# Designing a minibinder against RaiA

The target is ribosome-associated translation inhibitor RaiA from a candidate division TA06 bacterium.

Target sequence: MKNKLELTARHFDLTDNIRDFVEKKLTKFDKHNKYIINMRMVLEQENNRNHVELTIKTRDTIFSSKDEGYDLYISIDNVVDKMHSQLFKHRELFETRRKSS

Starting binder: SEEELSEEFEREKAIRILKRMMEYIEKYKDNPEELLYGYLYFYSLSDDEAVGELIKKIFMEALGMSEEELEEAVEDI

Predicted complex (target, then binder):
């Protein structure tokens, strides 16, 4: 999964600790790996607030989640959980349910 | 927090997950397919191993399944 991730930090340095935290959190999408084409996470610091956006491109559509706050790790956790909810609501990712009419 | 999520944050998150899960189970208590889907959703949403095991036990009871039966049922989803 991590080979499909583009992680970008704007206006601050991306540390190994931040990268490791992001990669660990994204492992919850491993069940969807065959459907995911790529993932992009952008971390941005502005006026003592952090802005985080996660984009996941799949075969059917592009999903996006974002969060902002004073704690970068909380904002990363929030965007990942929001994305988790979006992917699970898109039931076409679960082929056994795709053909119900 | 400095370079990780605080213990307090994780505890509050676990409580929110469990509350949402119980509401979901009550809503879909007569629908095994939705309960199985809910198990996948809530189990994978949790980051804490102990919370995940609690979620599993609660869905086992709701579905009337052993752990082996539950794990086999979700492999096909």
């Amino acid at each position: 999964m991590k080979n499909k991730l583009e992680l970008t930090a704007r206006h601050f340095d991306l540390t190994d600790n931040i990268r490791d935290f992001v990669e660990k959190k994204l492992t919850k999408f491993d069940k969807h790996n065959k459907y995911i084409i790529n993932m992009r996470m952008v971390l941005e610091q502005e006026n003592n607030r952090n802005h985080v956006e996660l984009t996941i491109k799949t075969r059917d559509t592009i999903f996006s989640s974002k969060d902002e706050g004073y704690d970068l790790y909380i904002s990363i956790d929030n965007v990942v959980d929001k994305m988790h909810s979006q992917l699970f609501k898109h039931r076409e990712l679960f082929e056994t349910r795709r053909k119900s009419s | 927090s400095e370079e990780e999520l605080s213990e307090e944050f994780e505890r509050e998150k676990a409580i929110r997950i469990l509350k949402r899960m119980m509401e979901y189970i009550e809503k879909y208590k007569d629908n095994p397919e939705e309960l199985l889907y809910g198990y996948l959703y809530f189990y994978s949403l949790s980051d804490d191993e102990a919370v995940g095991e609690l979620i599993k036990k609660i869905f086992m009871e709701a579905l009337g399944m052993s752990e082996e039966e539950l794990e086999e049922a979700v492999e096909d989803i």

Every structure and outcome here is a computed prediction, untested by experiment.

## K13Y + Y41E

We begin with K13->Y + Y41->E in the binder, and the modelled interaction gets far weaker. In the starting design, our first reference, K13 forms salt bridges with the target's D77 and D81, while Y41 rests against its H84, S85 and F88. The mutant has no reliable placement. Losing either the positive charge or the aromatic ring could be responsible.

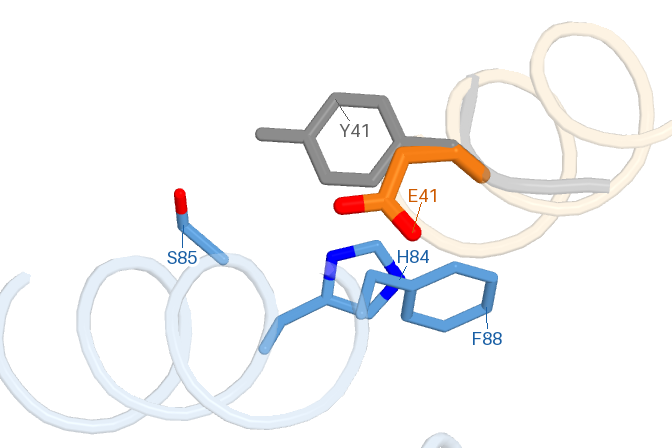
Y41->E near target H84, S85 and F88, overlaid on the earlier pose, with the old side chain gray, the new one orange and target residues blue. The close-ups each come from a single predicted structure, whose polar contacts are dashed; the text counts only contacts that most of the models share.

## E4Q + L45K

E4->Q + L45->K is predicted to impair binding severely. Binder position 4 only grazes target Y73, before and after. L45 lies against the target's D81 and H84; lysine keeps the H84 contact and forms a salt bridge with D81, but binder K13 loses its own bridge there. The lysines may be competing for one partner, though neither mutation is tested alone.

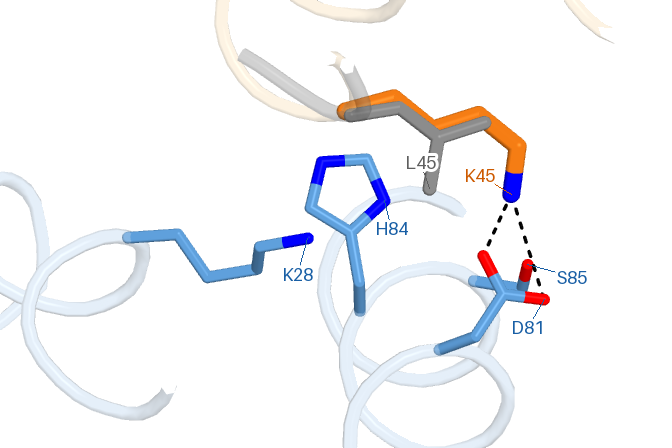
L45->K with target K28, D81, H84 and S85.

## E4R + E33L

With E4->R + E33->L, the modelled interaction is essentially unchanged. R4 still just brushes target Y73, and L33 gives up a marginal contact with target R97. Binder E34 and Y37 also lose touch with target R91, apparently at little net cost. We keep the reference.

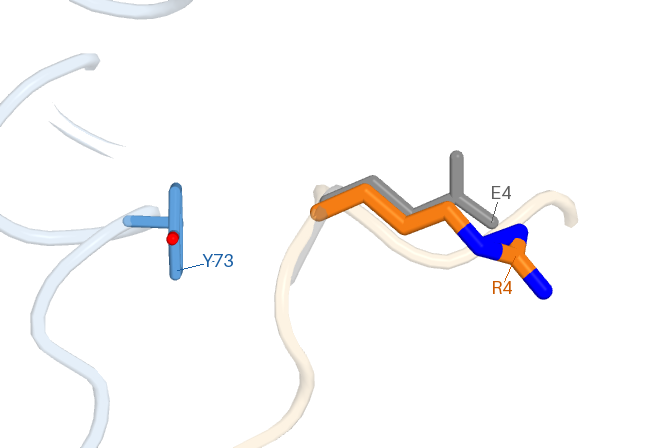
E4->R beside target Y73.

## F9A + Y37F

Predicted binding suffers badly with F9->A + Y37->F. Alanine cannot reach target I74 as F9 does. In the binder's second helix, Y37 hydrogen-bonds to the backbone of target F88 and contacts F88, R91 and F94; phenylalanine, lacking the hydroxyl, retains only R91. Both sites lose contacts, so we cannot divide the blame.

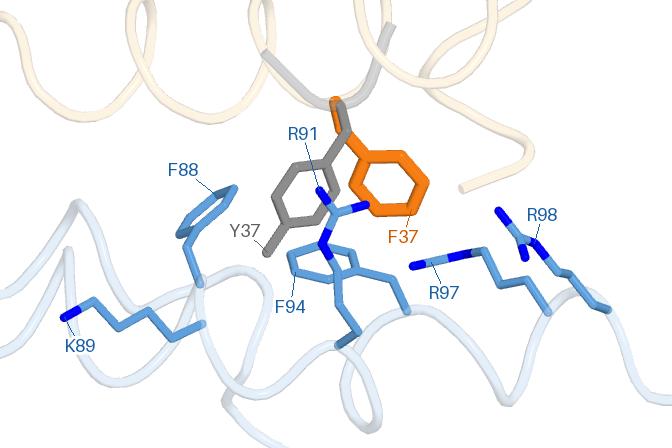
Y37->F with target F88, K89, R91, F94, R97 and R98.

## F9Y

F9->Y is predicted to improve binding. The ring, in the binder's first helix, stays against target I74 and now also touches and hydrogen-bonds to target D77. Binder E4 settles against target F21 and Y73, while E3 loses a backbone hydrogen bond to target N17. Tyrosine plausibly suits a spot where a hydrophobic side chain adjoins an acidic one. This mutant becomes the reference.

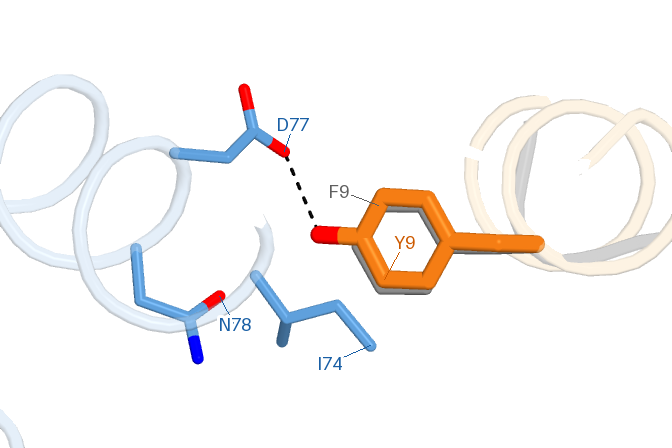
F9->Y with target I74, D77 and N78.

## Y9F + K13A

Y9->F + K13->A makes the modelled interaction much weaker, leaving no trustworthy pose. Since Y9->F simply restores the starting residue, this is the starting design with alanine at 13. That points to the loss of the lysine, and presumably its salt bridges with target D77 and D81.

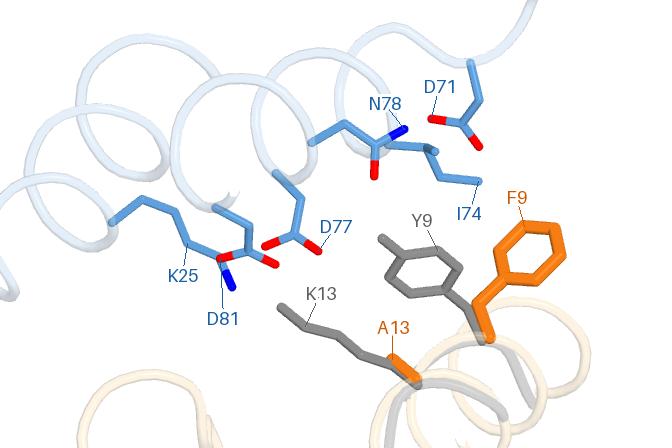
Y9->F + K13->A overlaid on the earlier pose, with target K25, D71, I74, D77, N78 and D81.

## E2D

E2->D leaves predicted binding about level. In the binder's N-terminal loop, E2 has no consistent partner, whereas aspartate touches target F21 and forms salt bridges with target K24 and K25. Exposed charge pairs on a flexible end may be worth little, and the reference stands.

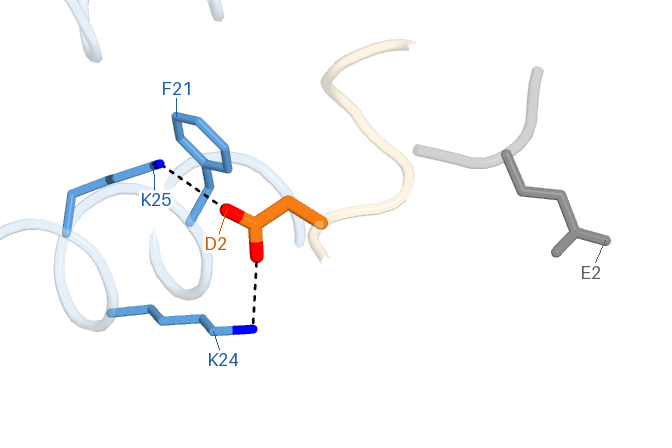
E2->D with target F21, K24 and K25, the old binder overlaid on the new pose.

## Y41I + S44D

The modelled interaction weakens sharply with Y41->I + S44->D, and the binder cannot be placed with confidence. In the reference, Y41 covers the target's H84, S85 and F88 and hydrogen-bonds to S85, while S44 hydrogen-bonds to H84. Isoleucine has neither ring nor hydroxyl, and aspartate brings a charge that is costly to bury. Either might disrupt this patch.

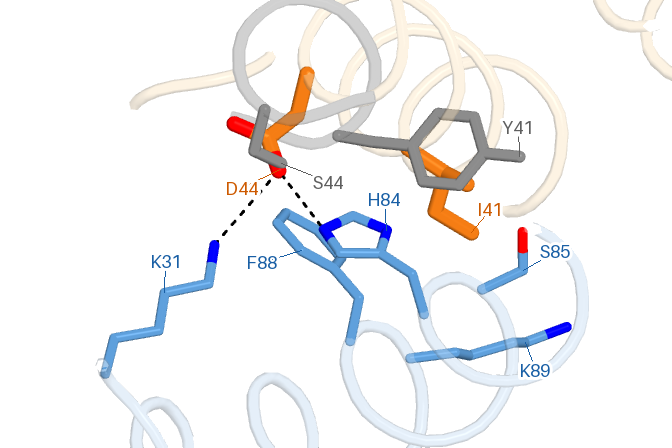
Y41->I + S44->D with target K31, H84, S85, F88 and K89.

## L45F + D47H

L45->F + D47->H is predicted to impair binding. Phenylalanine keeps leucine's contacts with target D81 and H84 but loses its backbone hydrogen bond to target K28. In the following binder loop, D47 forms salt bridges with target K25 and K28, whereas histidine finds no lasting partner. New contacts, from binder Y24 to target F88 and binder Y37 to target E95, evidently do not compensate.

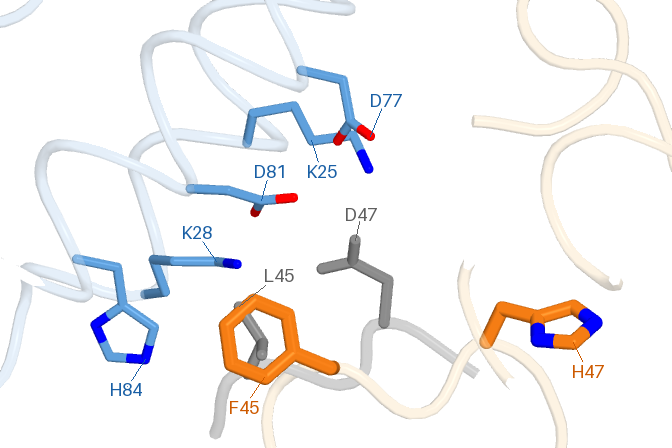
L45->F + D47->H with target K25, K28, D77, D81 and H84.

## E34S + I77H

For E34->S + I77->H, predicted binding falls steeply. Serine cannot make E34's salt bridge with target R91, and histidine at the binder's C-terminus abandons isoleucine's contact with target F94. The binder shifts, and its Y41 leaves target H84. Together, the original residues may steady this end of the interface.

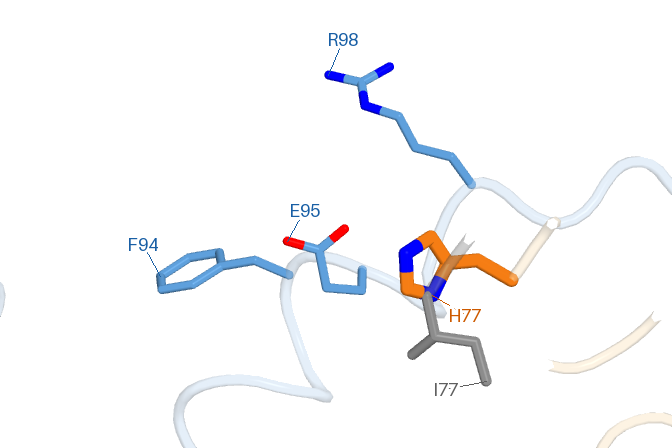
I77->H with target F94, E95 and R98.

## K13R + D47R

With K13->R + D47->R, the modelled interaction gets stronger. R13 keeps the salt bridges to target D77 and D81. D47 pairs with the target's K25 and K28 but sits close to those same aspartates; R47 reverses the arrangement, bridging to D77 while lying near the lysines.

The pose moves. Binder E4 and Y9 gain hydrogen bonds to target N17 and N78 respectively, and binder Y24 replaces L40 against target F88, while binder S44 and L45 lose hydrogen bonds. Satisfying the target's aspartates seems to outweigh repulsion from its lysines. Both arginines enter the new reference.

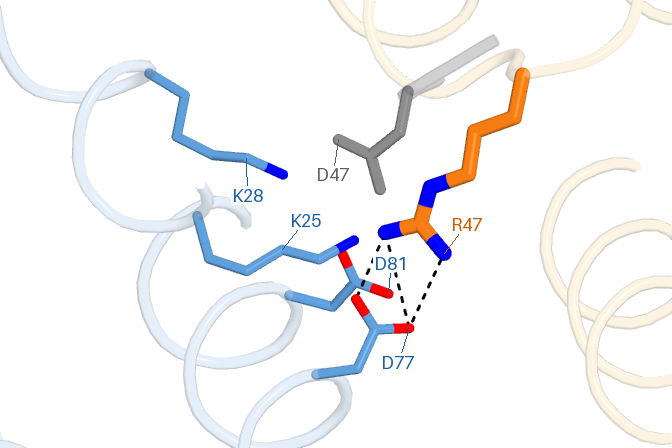
D47->R with target K25, K28, D77 and D81.

## L5K + R47L

L5->K + R47->L is predicted to impair binding greatly, and no dependable pose emerges. L5, in the N-terminal loop, nestles among the target's F21, Y73, I74 and D77, a largely hydrophobic site that should suit lysine poorly. Leucine at 47, meanwhile, cannot pair with target D77. Either change could be enough.

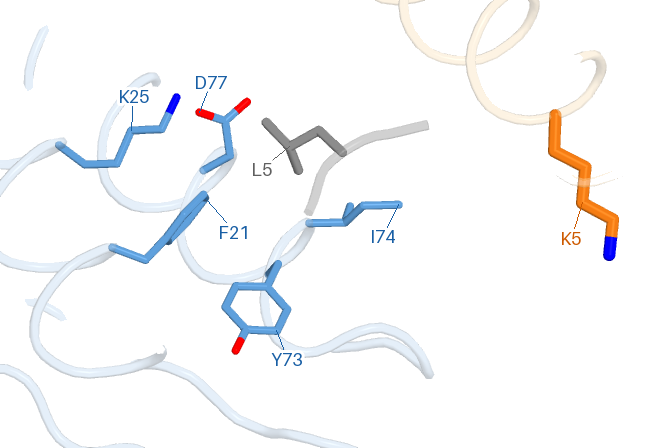
L5->K overlaid on the earlier pose, with target F21, K25, Y73, I74 and D77.

## R13K

R13->K alone leaves the modelled interaction far weaker. Lysine still bridges to target D77 and D81, and adds a hydrogen bond to target N78. But the pose shifts, separating binder E4 from target N17 and binder Y24 from target F88. With R47 present, charge alone at 13 appears insufficient; arginine's reach and broad guanidinium group may set the binder's position.

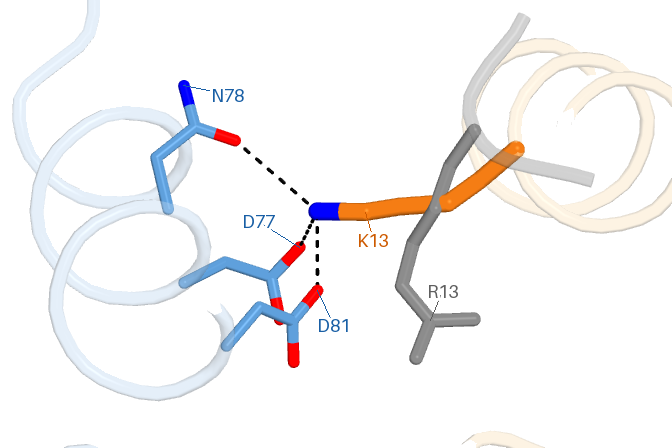
R13->K with target D77, N78 and D81.

## Y24I

Y24->I causes a large drop in predicted binding, with no credible placement of the binder. Y24 reaches from the first helix to target F88, and the shorter, branched isoleucine probably cannot replace that aromatic contact. An effect on the binder's own fold is also possible.

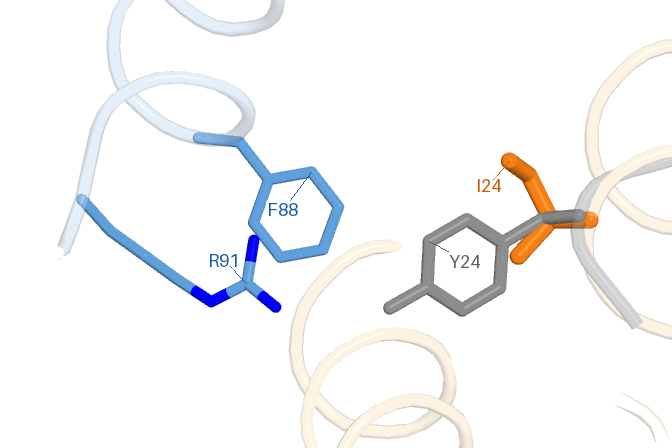
Y24->I overlaid on the earlier pose, with target F88 and R91.

## E4F + G52A

E4->F + G52->A makes little difference to the modelled interaction. Phenylalanine keeps the contacts with target F21 and Y73, and touches target N17 without glutamate's hydrogen bond. Position 52, in the binder's third helix, stays clear of the target. The trade looks even, and we retain the reference.

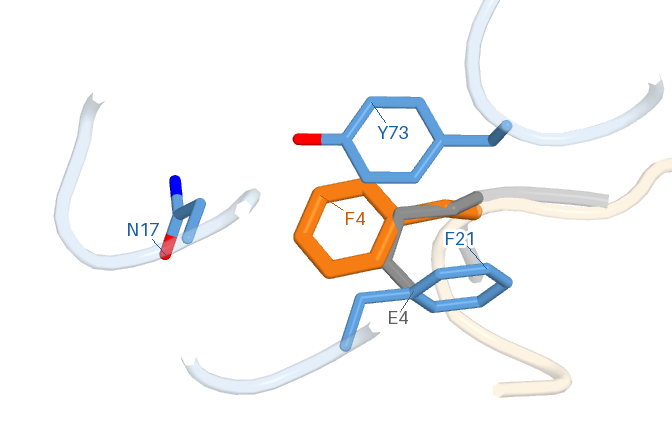
E4->F with target N17, F21 and Y73.

## R47E

R47->E is predicted to impair binding heavily. Glutamate forms salt bridges with target K25 and K28, but gives up the bridge to target D77 and puts negative charge near D77 and D81. The binder shifts, and its Y24 loses target F88. This supports the inference that, alongside R13, position 47 does better facing the aspartates with a positive charge.

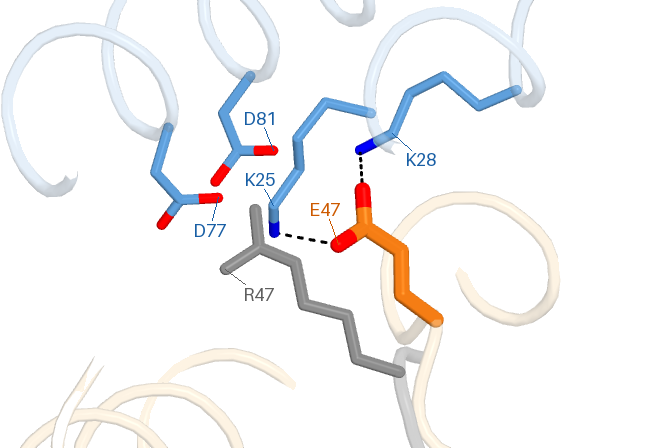
R47->E with target K25, K28, D77 and D81, the old binder overlaid on the new pose.

## E34D

The modelled interaction holds steady with E34->D. The shorter acid still pairs with target R91 and no longer sits close to target E92. Either length seems to serve, so the reference stays.

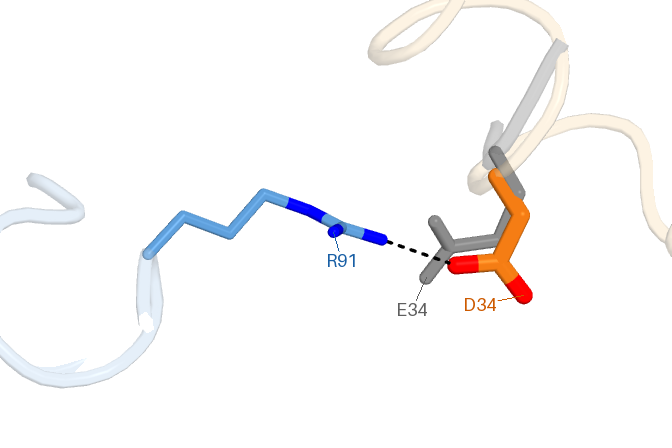
E34->D beside target R91.

## Y9H

Y9->H has no clear effect on predicted binding. Histidine preserves the contact with target I74 and the hydrogen bond to target D77, suggesting that a polar ring is what matters. The hydrogen bond to target N78 passes to binder R16, and binder R13 loses its bridge to D77. We keep tyrosine.

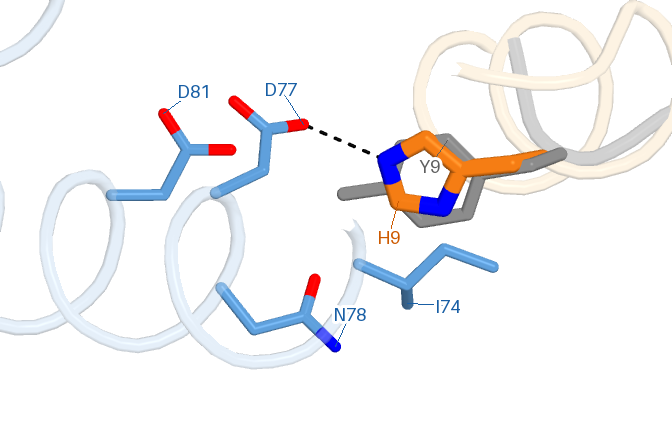
Y9->H with target I74, D77, N78 and D81.

## L5I

With L5->I, the modelled interaction becomes much weaker. Isoleucine still touches target F21, Y73 and I74 but misses D77, and farther away binder Y24 loses target F88. Branching nearer the backbone may fit this site poorly, though the contacts hardly explain so large a drop.

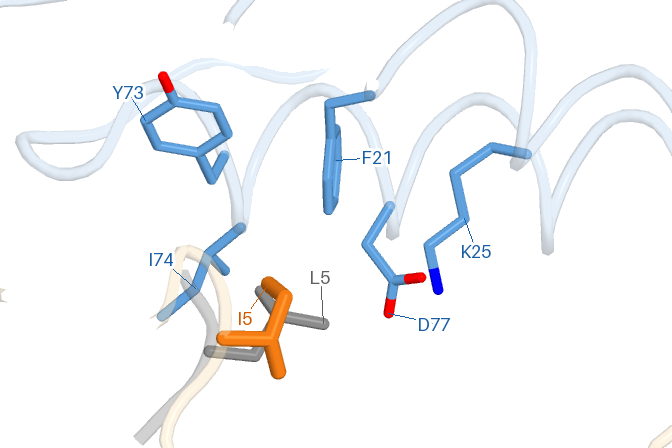
L5->I with target F21, K25, Y73, I74 and D77.

## What the predictions favor

The best design carries F9->Y + K13->R + D47->R. It has a confidently modelled interface and is predicted to bind better than the start.

Final binder: SEEELSEEYERERAIRILKRMMEYIEKYKDNPEELLYGYLYFYSLSRDEAVGELIKKIFMEALGMSEEELEEAVEDI

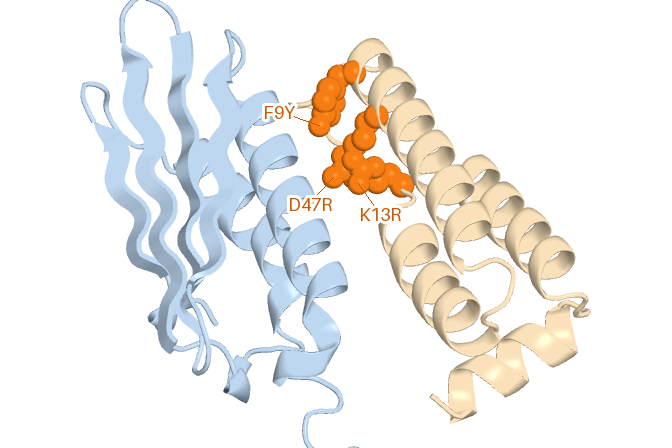
The final complex, with the target pale blue, the binder pale orange and side chains that differ from the start as orange spheres.

The predictions favor a binder that covers two largely hydrophobic patches on the target's helices and pairs with the aspartates between them. At the patch formed by F21, Y73 and I74, they favor leucine at binder position 5 and a hydrogen-bonding ring at 9, tyrosine or histidine, that also reaches target D77. Around target D77 and D81, they favor arginines together at binder 13 and 47, despite the target's nearby lysines.

At the patch around target F88, binder Y24 is favored. Y37 and Y41 also look worth keeping, although they are only ever changed alongside other residues. Either acid at binder 34 can pair with target R91, and binder positions 2 and 4 appear tolerant.

The changes to avoid in this design are isoleucine at 5 or 24, lysine or alanine at 13, and glutamate at 47. Even a swap that preserves charge or size can carry a large predicted cost, and a new salt bridge is no guarantee of a gain.